The target is the Mei2-like C-terminal RNA recognition motif domain-containing protein of Perkinsus olseni.

Target sequence: MSPIALQTPVAAEIGPTPRGGVTTWMMRNVPSRYTQGELMQEISLAGFEGRFDFFYLPLDRVSMANAGNCFINFTTAEDASEFFDFFAGRVLGRFGSRKVVEVVPAAIQGLPI

Starting minibinder: DEEMIEFLKSLRKKLYELTGIKVVENMDYVEKELKKAKTKEEKKEIFKHYALGMIQYLAQMGYLSEEEIKALLEEVKEFLESQ

Predicted complex (target, then binder):
Amino acid sequence: MSPIALQTPVAAEIGPTPRGGVTTWMMRNVPSRYTQGELMQEISLAGFEGRFDFFYLPLDRVSMANAGNCFINFTTAEDASEFFDFFAGRVLGRFGSRKVVEVVPAAIQGLPI
Amino acid sequence: DEEMIEFLKSLRKKLYELTGIKVVENMDYVEKELKKAKTKEEKKEIFKHYALGMIQYLAQMGYLSEEEIKALLEEVKEFLESQ
């Protein structure tokens, strides 16, 4: 059986995408000072450049900094699994942050539109 | 295209009406991206990014029911098919 973290159900099952398994993650506990470009760059430099086709880092309306969560979709479940293995439980490299990021399945899997 | 921008603004307003959450997007920046895109396919990809991003965020935070998510995604899909 796959690790429990990789077997979370496709909770939304919203999109008709042909992709099976988890391909879309939410990363939690993103340090608030990251911009979308900075976070995408760090993920790309970690070996994931060209392997994801959707990335979204929403802003918090009060602070106008990022909301602490980002969404990323990988073109294959294998790449998504590698992302989880690398980033889950990691501390990101900028701003001297000690925040440990979490990686959980996104509510909407794939690109259903 | 002005239709895509108007749809995204309308979607943001509908999301606010459903959830009470104002999704912060830089619509001026989105409009610039759409105008710089040279093909219809590129414009559709930019549009999908922002439409899906806004819905995903609120869905993930638990502010949308499964039925609301399906209806919103269908509305977006119907708009794209009209383009």

All structures and binding effects described here are computed, not measured.

The first round puts alanine in place of the binder's Glu25 and leucine in place of Val76, and the result is a poorer predicted binder. In the starting design, loop residue Glu25 hydrogen-bonds to the target's Tyr56, while Val76, on helix 4, rests against the target's last residue, Ile113. Alanine cannot make that bond and leucine needs more room, but the variant has no reliable pose, and either could be responsible. The starting design remains the running best.

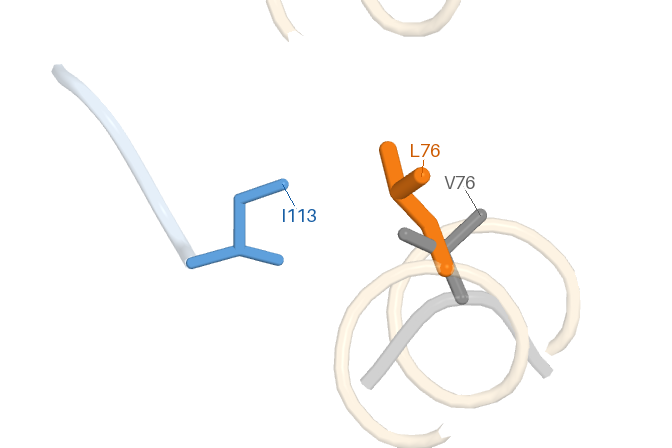
Leucine in place of Val76 near Ile113, with the old side chain gray, the new one orange and target residues blue. Here and below, any dashes link polar atoms that lie close in one sampled model; the discussion ignores those that don't recur across predictions.

With valine in place of Glu25 and methionine in place of Leu52, the modelled interface deteriorates sharply. Leu52, on helix 3, sits among the target's hydrophobic Phe54, Ile108, Leu111 and Pro112. Flexible methionine may fill that space less well, and valine cannot hydrogen-bond to the target's Tyr56, but no convincing complex emerges to separate the effects.

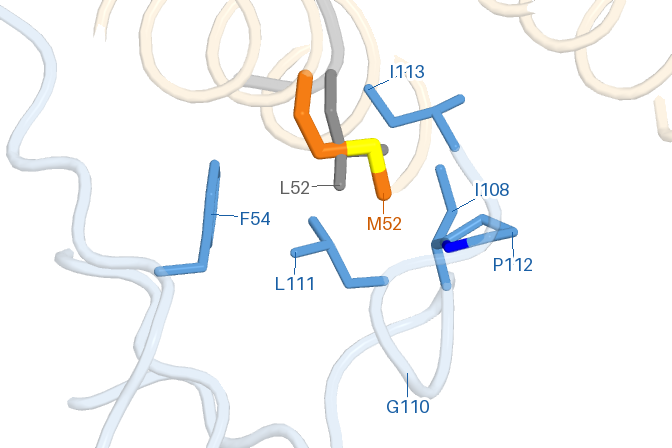
Methionine in place of Leu52, with the target's Phe54, Ile108 and Gly110 to Ile113.

Tyrosine in place of Lys22, together with arginine in place of Lys48, is predicted to boost binding. Loop position 22 only grazes the target's Arg61, before and after. On helix 3, arginine keeps lysine's contact with the target's Ile113 and adds a hydrogen bond to its backbone. That bond may outweigh a little packing lost at the binder's Leu52 and Gln60, though neither substitution is tested alone. Both enter the running best.

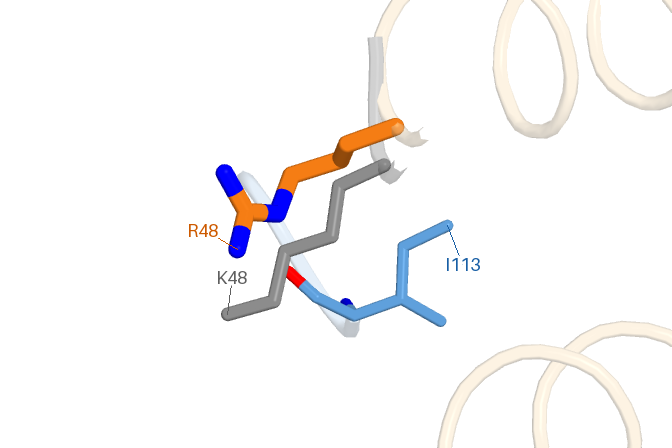
Arginine in place of Lys48, beside the target's Ile113.

Serine in place of Leu73 is expected to give a weaker binder. From helix 4, leucine covers the target's Ile108, Pro112 and Ile113. A small polar side chain probably leaves this greasy tail exposed, and the variant cannot be placed with confidence.

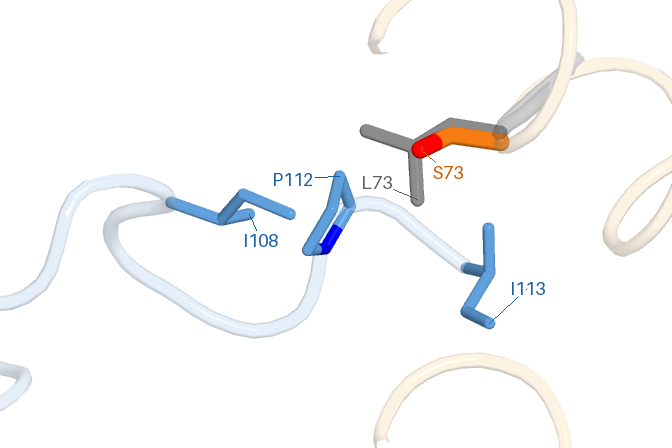
Serine in place of Leu73, overlaid on the earlier pose, with the target's Ile108, Pro112 and Ile113.

Isoleucine in place of Gln60 is predicted to be strongly deleterious. This helix 3 glutamine lies against the target's Met26, Phe71 and Ala106, and hydrogen-bonds to the backbone of Pro105 and Ala107. Isoleucine has no polar tip to satisfy that backbone, which may be why no dependable pose is found.

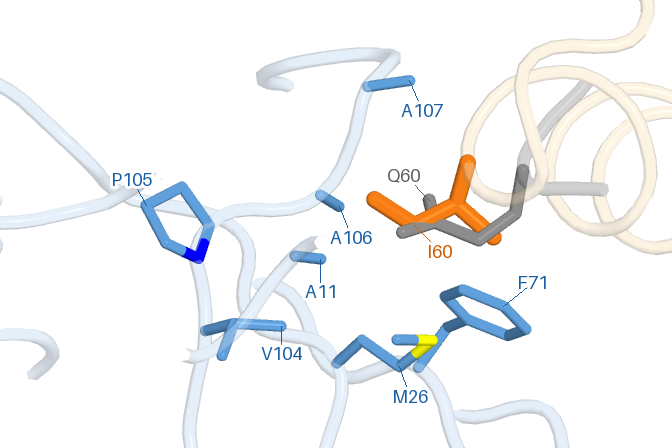
Isoleucine in place of Gln60, with the target's Met26, Phe71 and Val104 to Ala107.

Next comes valine in place of Leu52, and the modelled interface deteriorates. In the running best, leucine reaches the target's Phe54, Ile108 and Ile113, whereas the shorter valine misses Ile108. The binder's Arg48 also loses its hydrogen bond, and fresh contacts elsewhere do not compensate. Reach seems to matter here as well as hydrophobicity.

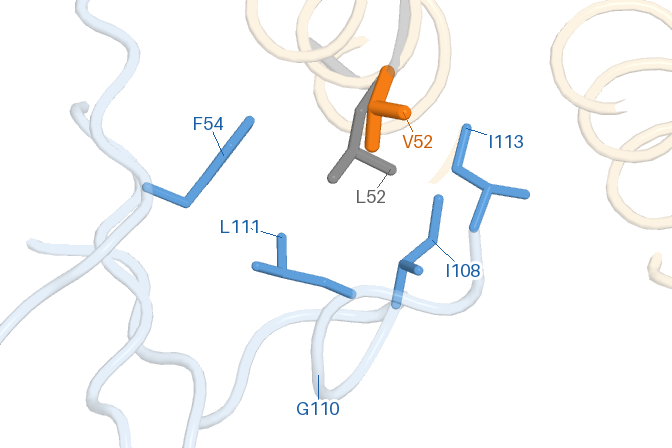
Valine in place of Leu52, with the target's Phe54, Ile108, Gly110, Leu111 and Ile113.

Tyrosine in place of Gln56 makes a much poorer predicted binder. The glutamine, on helix 3, fits against the target's Phe71 and Ile108 and hydrogen-bonds to the Ile108 backbone. A rigid ring probably cannot reproduce that arrangement, and the variant's position on the target becomes uncertain.

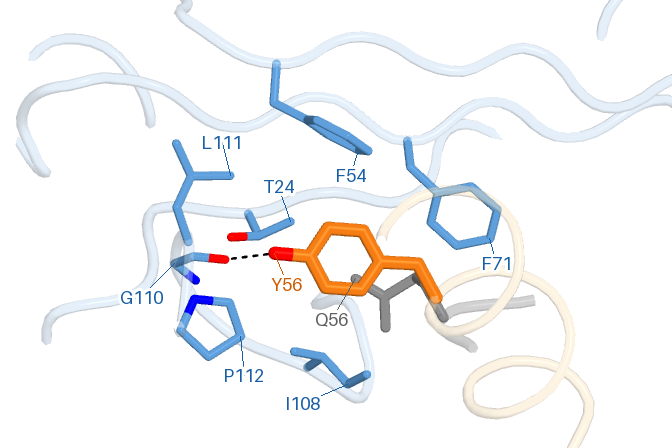
Tyrosine in place of Gln56, with the target's Phe54, Phe71, Ile108 and nearby residues.

Phenylalanine in place of Gln60 is predicted to diminish binding. The ring keeps contact with the target's Met26 and Phe71 and trades Ala106 for Val104, while the binder's Gln56 picks up a bond to the target's Ala107 backbone. Position 60's own hydrogen bonds are gone, however. As with isoleucine, hydrophobic packing appears to be an inadequate replacement.

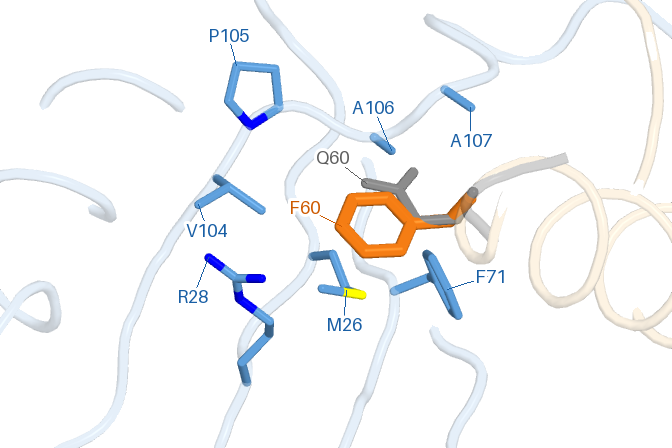
Phenylalanine in place of Gln60, with the target's Met26, Phe71 and Val104 to Ala107.

With valine in place of Ile21 and glutamate in place of Tyr57, the modelled interface improves. Loop position 21 has no lasting contact with the target in either form. On helix 3, Tyr57 touches the target's Pro58 and Phe71, but glutamate keeps only Pro58, and some packing by the binder's Glu25 and Leu73 also disappears. The contacts do not explain the gain, and neither substitution can claim it alone. The running best takes both.

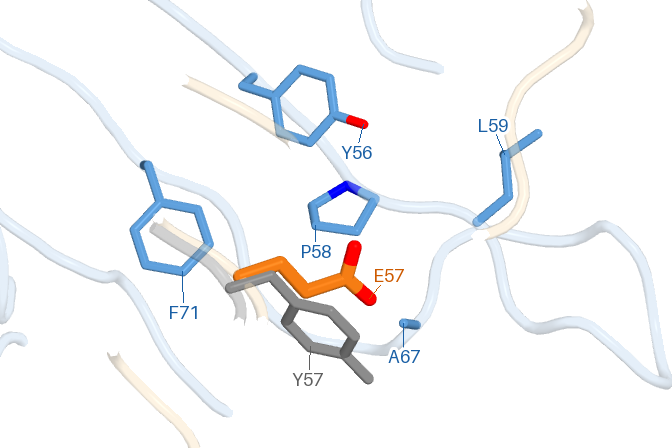
Glutamate in place of Tyr57, with the target's Tyr56, Pro58, Leu59, Ala67 and Phe71.

Alanine in place of Val24 is predicted to be neutral. This loop valine touches the target's Leu59, Arg61 and Met64. Alanine gives up Met64, and the binder's Arg48 loses its hydrogen bond, suggesting that neither contact is essential. The running best keeps valine.

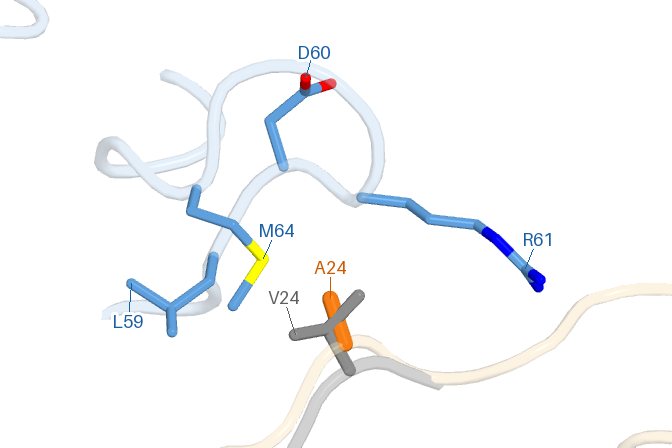
Alanine in place of Val24, with the target's Leu59, Asp60, Arg61 and Met64.

Combining alanine in place of Gln60 with aspartate in place of Ile69 is expected to give a far weaker binder. Alanine removes the amide that bonds to the target's backbone, and aspartate puts a charge where helix 4 meets the target's hydrophobic Ile108. Either could account for the lack of a trustworthy pose.

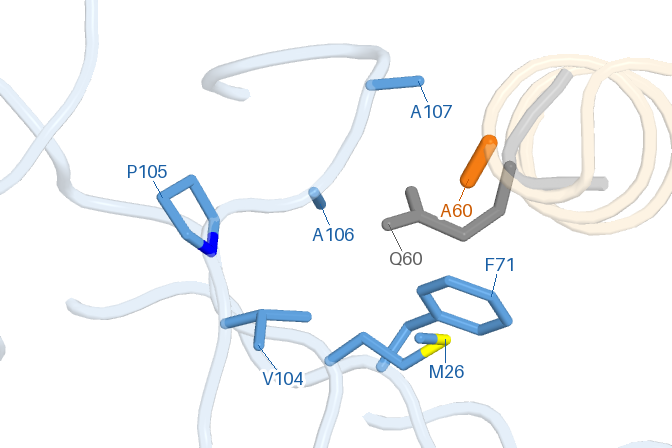
Alanine in place of Gln60, overlaid on the earlier pose, with the target's Met26, Phe71 and Val104 to Ala107.

Asparagine in place of both Gln56 and Gln60 is predicted to diminish binding severely. The amides survive, but each side chain is one carbon shorter and may no longer reach the target's backbone at Pro105, Ala107 and Ile108. No reliable complex is modelled, and the two effects cannot be separated.

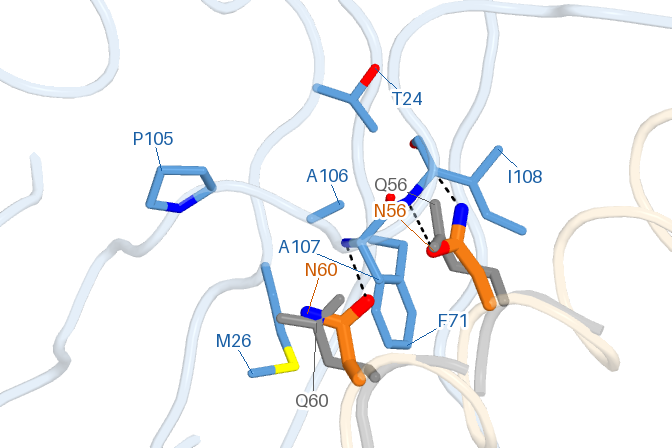
Asparagine in place of Gln56 and Gln60, with the target's Thr24, Met26, Phe71 and Pro105 to Ile108.

Asparagine in place of His49 is predicted to be beneficial. This helix 3 position shifts its contact from the target's Tyr56 to Phe54, on the same strand. The smaller side chain may sit more comfortably there, but the contacts offer little explanation, since the binder's Arg48 loses its hydrogen bond and Leu52 and Ile55 lose some packing. Asn49 joins the running best.

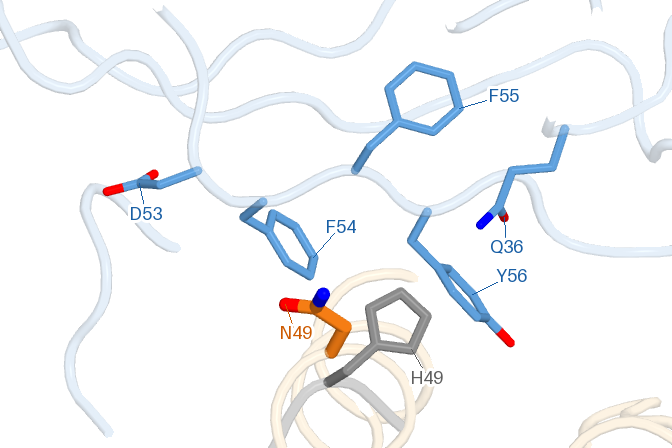
Asparagine in place of His49, with the target's Gln36 and Asp53 to Tyr56.

Valine in place of Gln60, paired with tryptophan in place of Leu73, yields a much poorer predicted binder. Valine cannot hydrogen-bond to the target's backbone, and tryptophan may be too bulky where leucine meets the target's Pro112 and Ile113. The pose is too uncertain to apportion the loss.

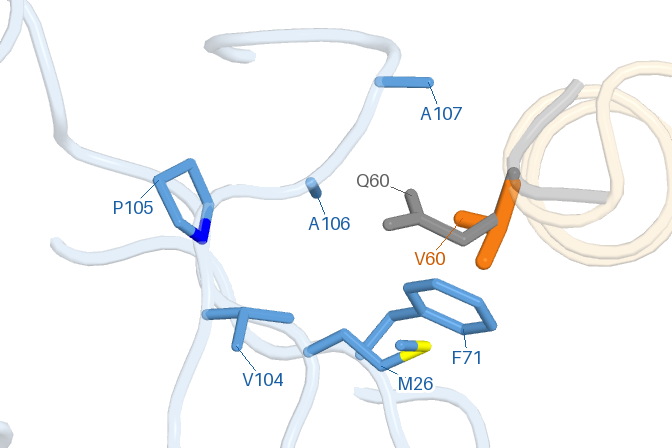
Valine in place of Gln60, overlaid on the earlier pose, with the target's Met26, Phe71 and Val104 to Ala107.

Leucine in place of Tyr22 leaves predicted binding about the same. Tyrosine by now rests against the target's Arg61, which leucine only brushes. Gains elsewhere, including backbone hydrogen bonds from the binder's Arg48 and Gln56, may offset this, or the contact may simply matter little. Tyr22 stays.

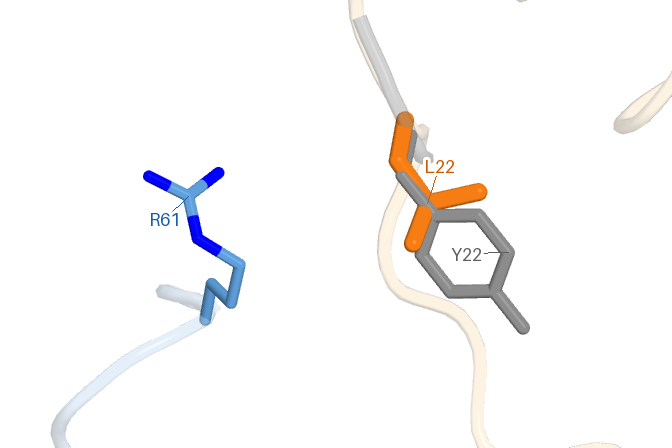
Leucine in place of Tyr22, beside the target's Arg61.

With isoleucine in place of Gly53, the modelled interface deteriorates. Glycine leaves helix 3 scarcely touching the target's Phe54 and Tyr56, while isoleucine contacts both, along with Phe71. Yet the binder's Val24 loses the target's Leu59 and Met64. The added bulk may lever the binder away from that loop, so filling an apparent gap need not help.

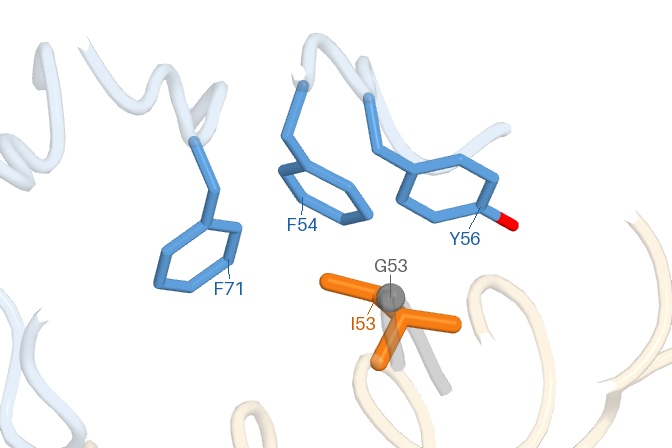
Isoleucine in place of Gly53, with the target's Phe54, Tyr56 and Phe71.

Isoleucine in place of Val21, along with glutamate in place of Ala59, is predicted to be highly deleterious. The first restores a starting residue that had no stable target contact. The second puts a long, charged side chain where helix 3 lies against the target's Ile108. Glutamate is the likelier cause, though this pairing cannot prove it, and no credible pose remains to inspect.

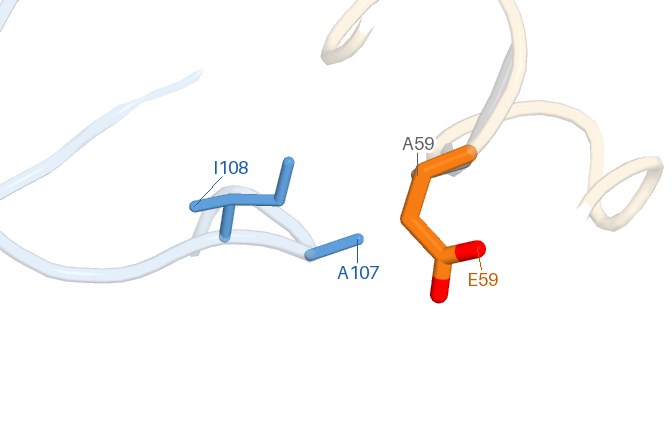
Glutamate in place of Ala59, with the target's Ala107 and Ile108.

Alanine in place of Leu73 is expected to make a much weaker binder. It keeps the target's Pro112 but loses Ile113, which the binder's Leu52 and Lys77 now touch. Meanwhile Leu52 loses the target's Ile108, and Gln60 its bond to the target's Pro105. Together with the serine result, this suggests that leucine's bulk holds the target's tail in position for the rest of the interface.

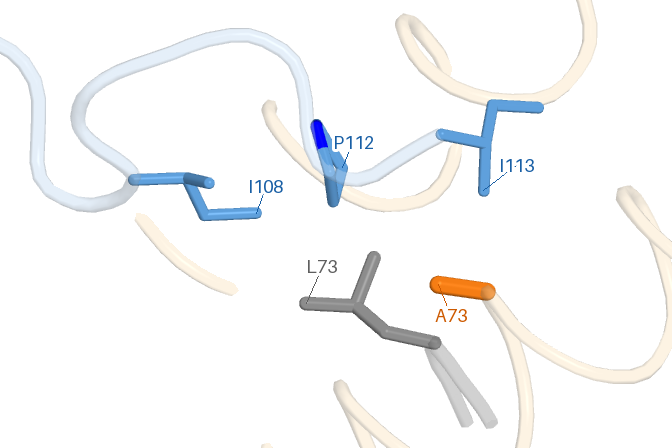
Alanine in place of Leu73, with the target's Ile108, Pro112 and Ile113.

Alanine in place of Val24 is tried again, now with Asn49 present, and gives a better predicted binder. As before, it keeps the target's Leu59 and Arg61 and gives up Met64, but this time nothing is lost elsewhere. The contacts do not show why a smaller residue helps, and the earlier neutral result suggests that the benefit may depend on context. Ala24 is carried forward.

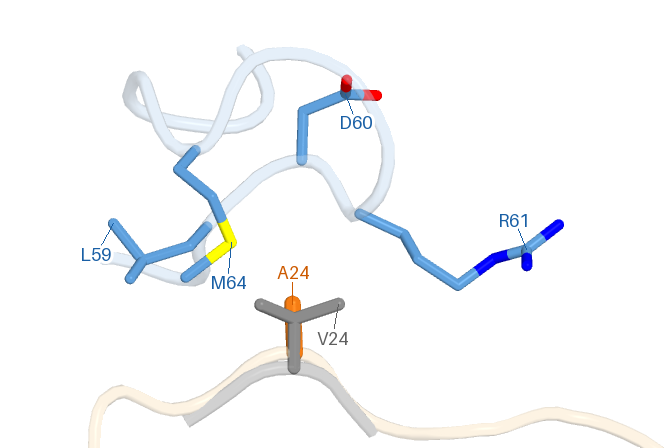
Alanine in place of Val24, with the target's Leu59, Asp60, Arg61 and Met64.

That design is the overall best. It carries Val21, Tyr22, Ala24, Arg48, Asn49 and Glu57, has a confidently modelled interface, and is a far better predicted binder than the starting design.

Final sequence: DEEMIEFLKSLRKKLYELTGVYVAENMDYVEKELKKAKTKEEKKEIFRNYALGMIQELAQMGYLSEEEIKALLEEVKEFLESQ

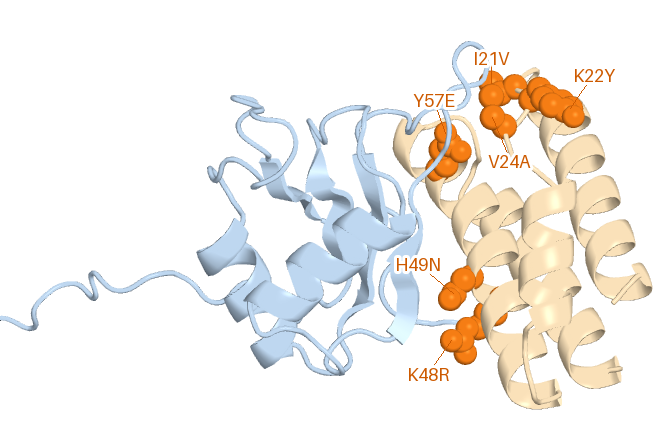
The final complex, with the target pale blue, the binder pale orange and side chains that differ from the start as orange spheres.

For this target, the predictions favor a binder that covers Phe54, Phe71 and the hydrophobic tail while hydrogen-bonding to the backbone at Pro105, Ala107 and Ile108. Glutamines at binder positions 56 and 60 supply those bonds, and every variant with a shorter, aliphatic or aromatic replacement fares worse. Leucine is favored at 52 and 73, and the binder's Ala59, Ile69 and Val76 complete the nonpolar surface against the target's Ile108 and Ile113.

Around that core, the predictions favor asparagine at binder position 49 and, depending on context, alanine at 24. Arg48 and Glu57 are supported only as parts of pairs, as is keeping Glu25 for its bond to the target's Tyr56, while position 22 looks tolerant. They argue against shrinking the binder's Leu52 or Leu73, adding bulk at Gly53 and, on evidence from paired substitutions, placing a negative charge against the target's Ile108.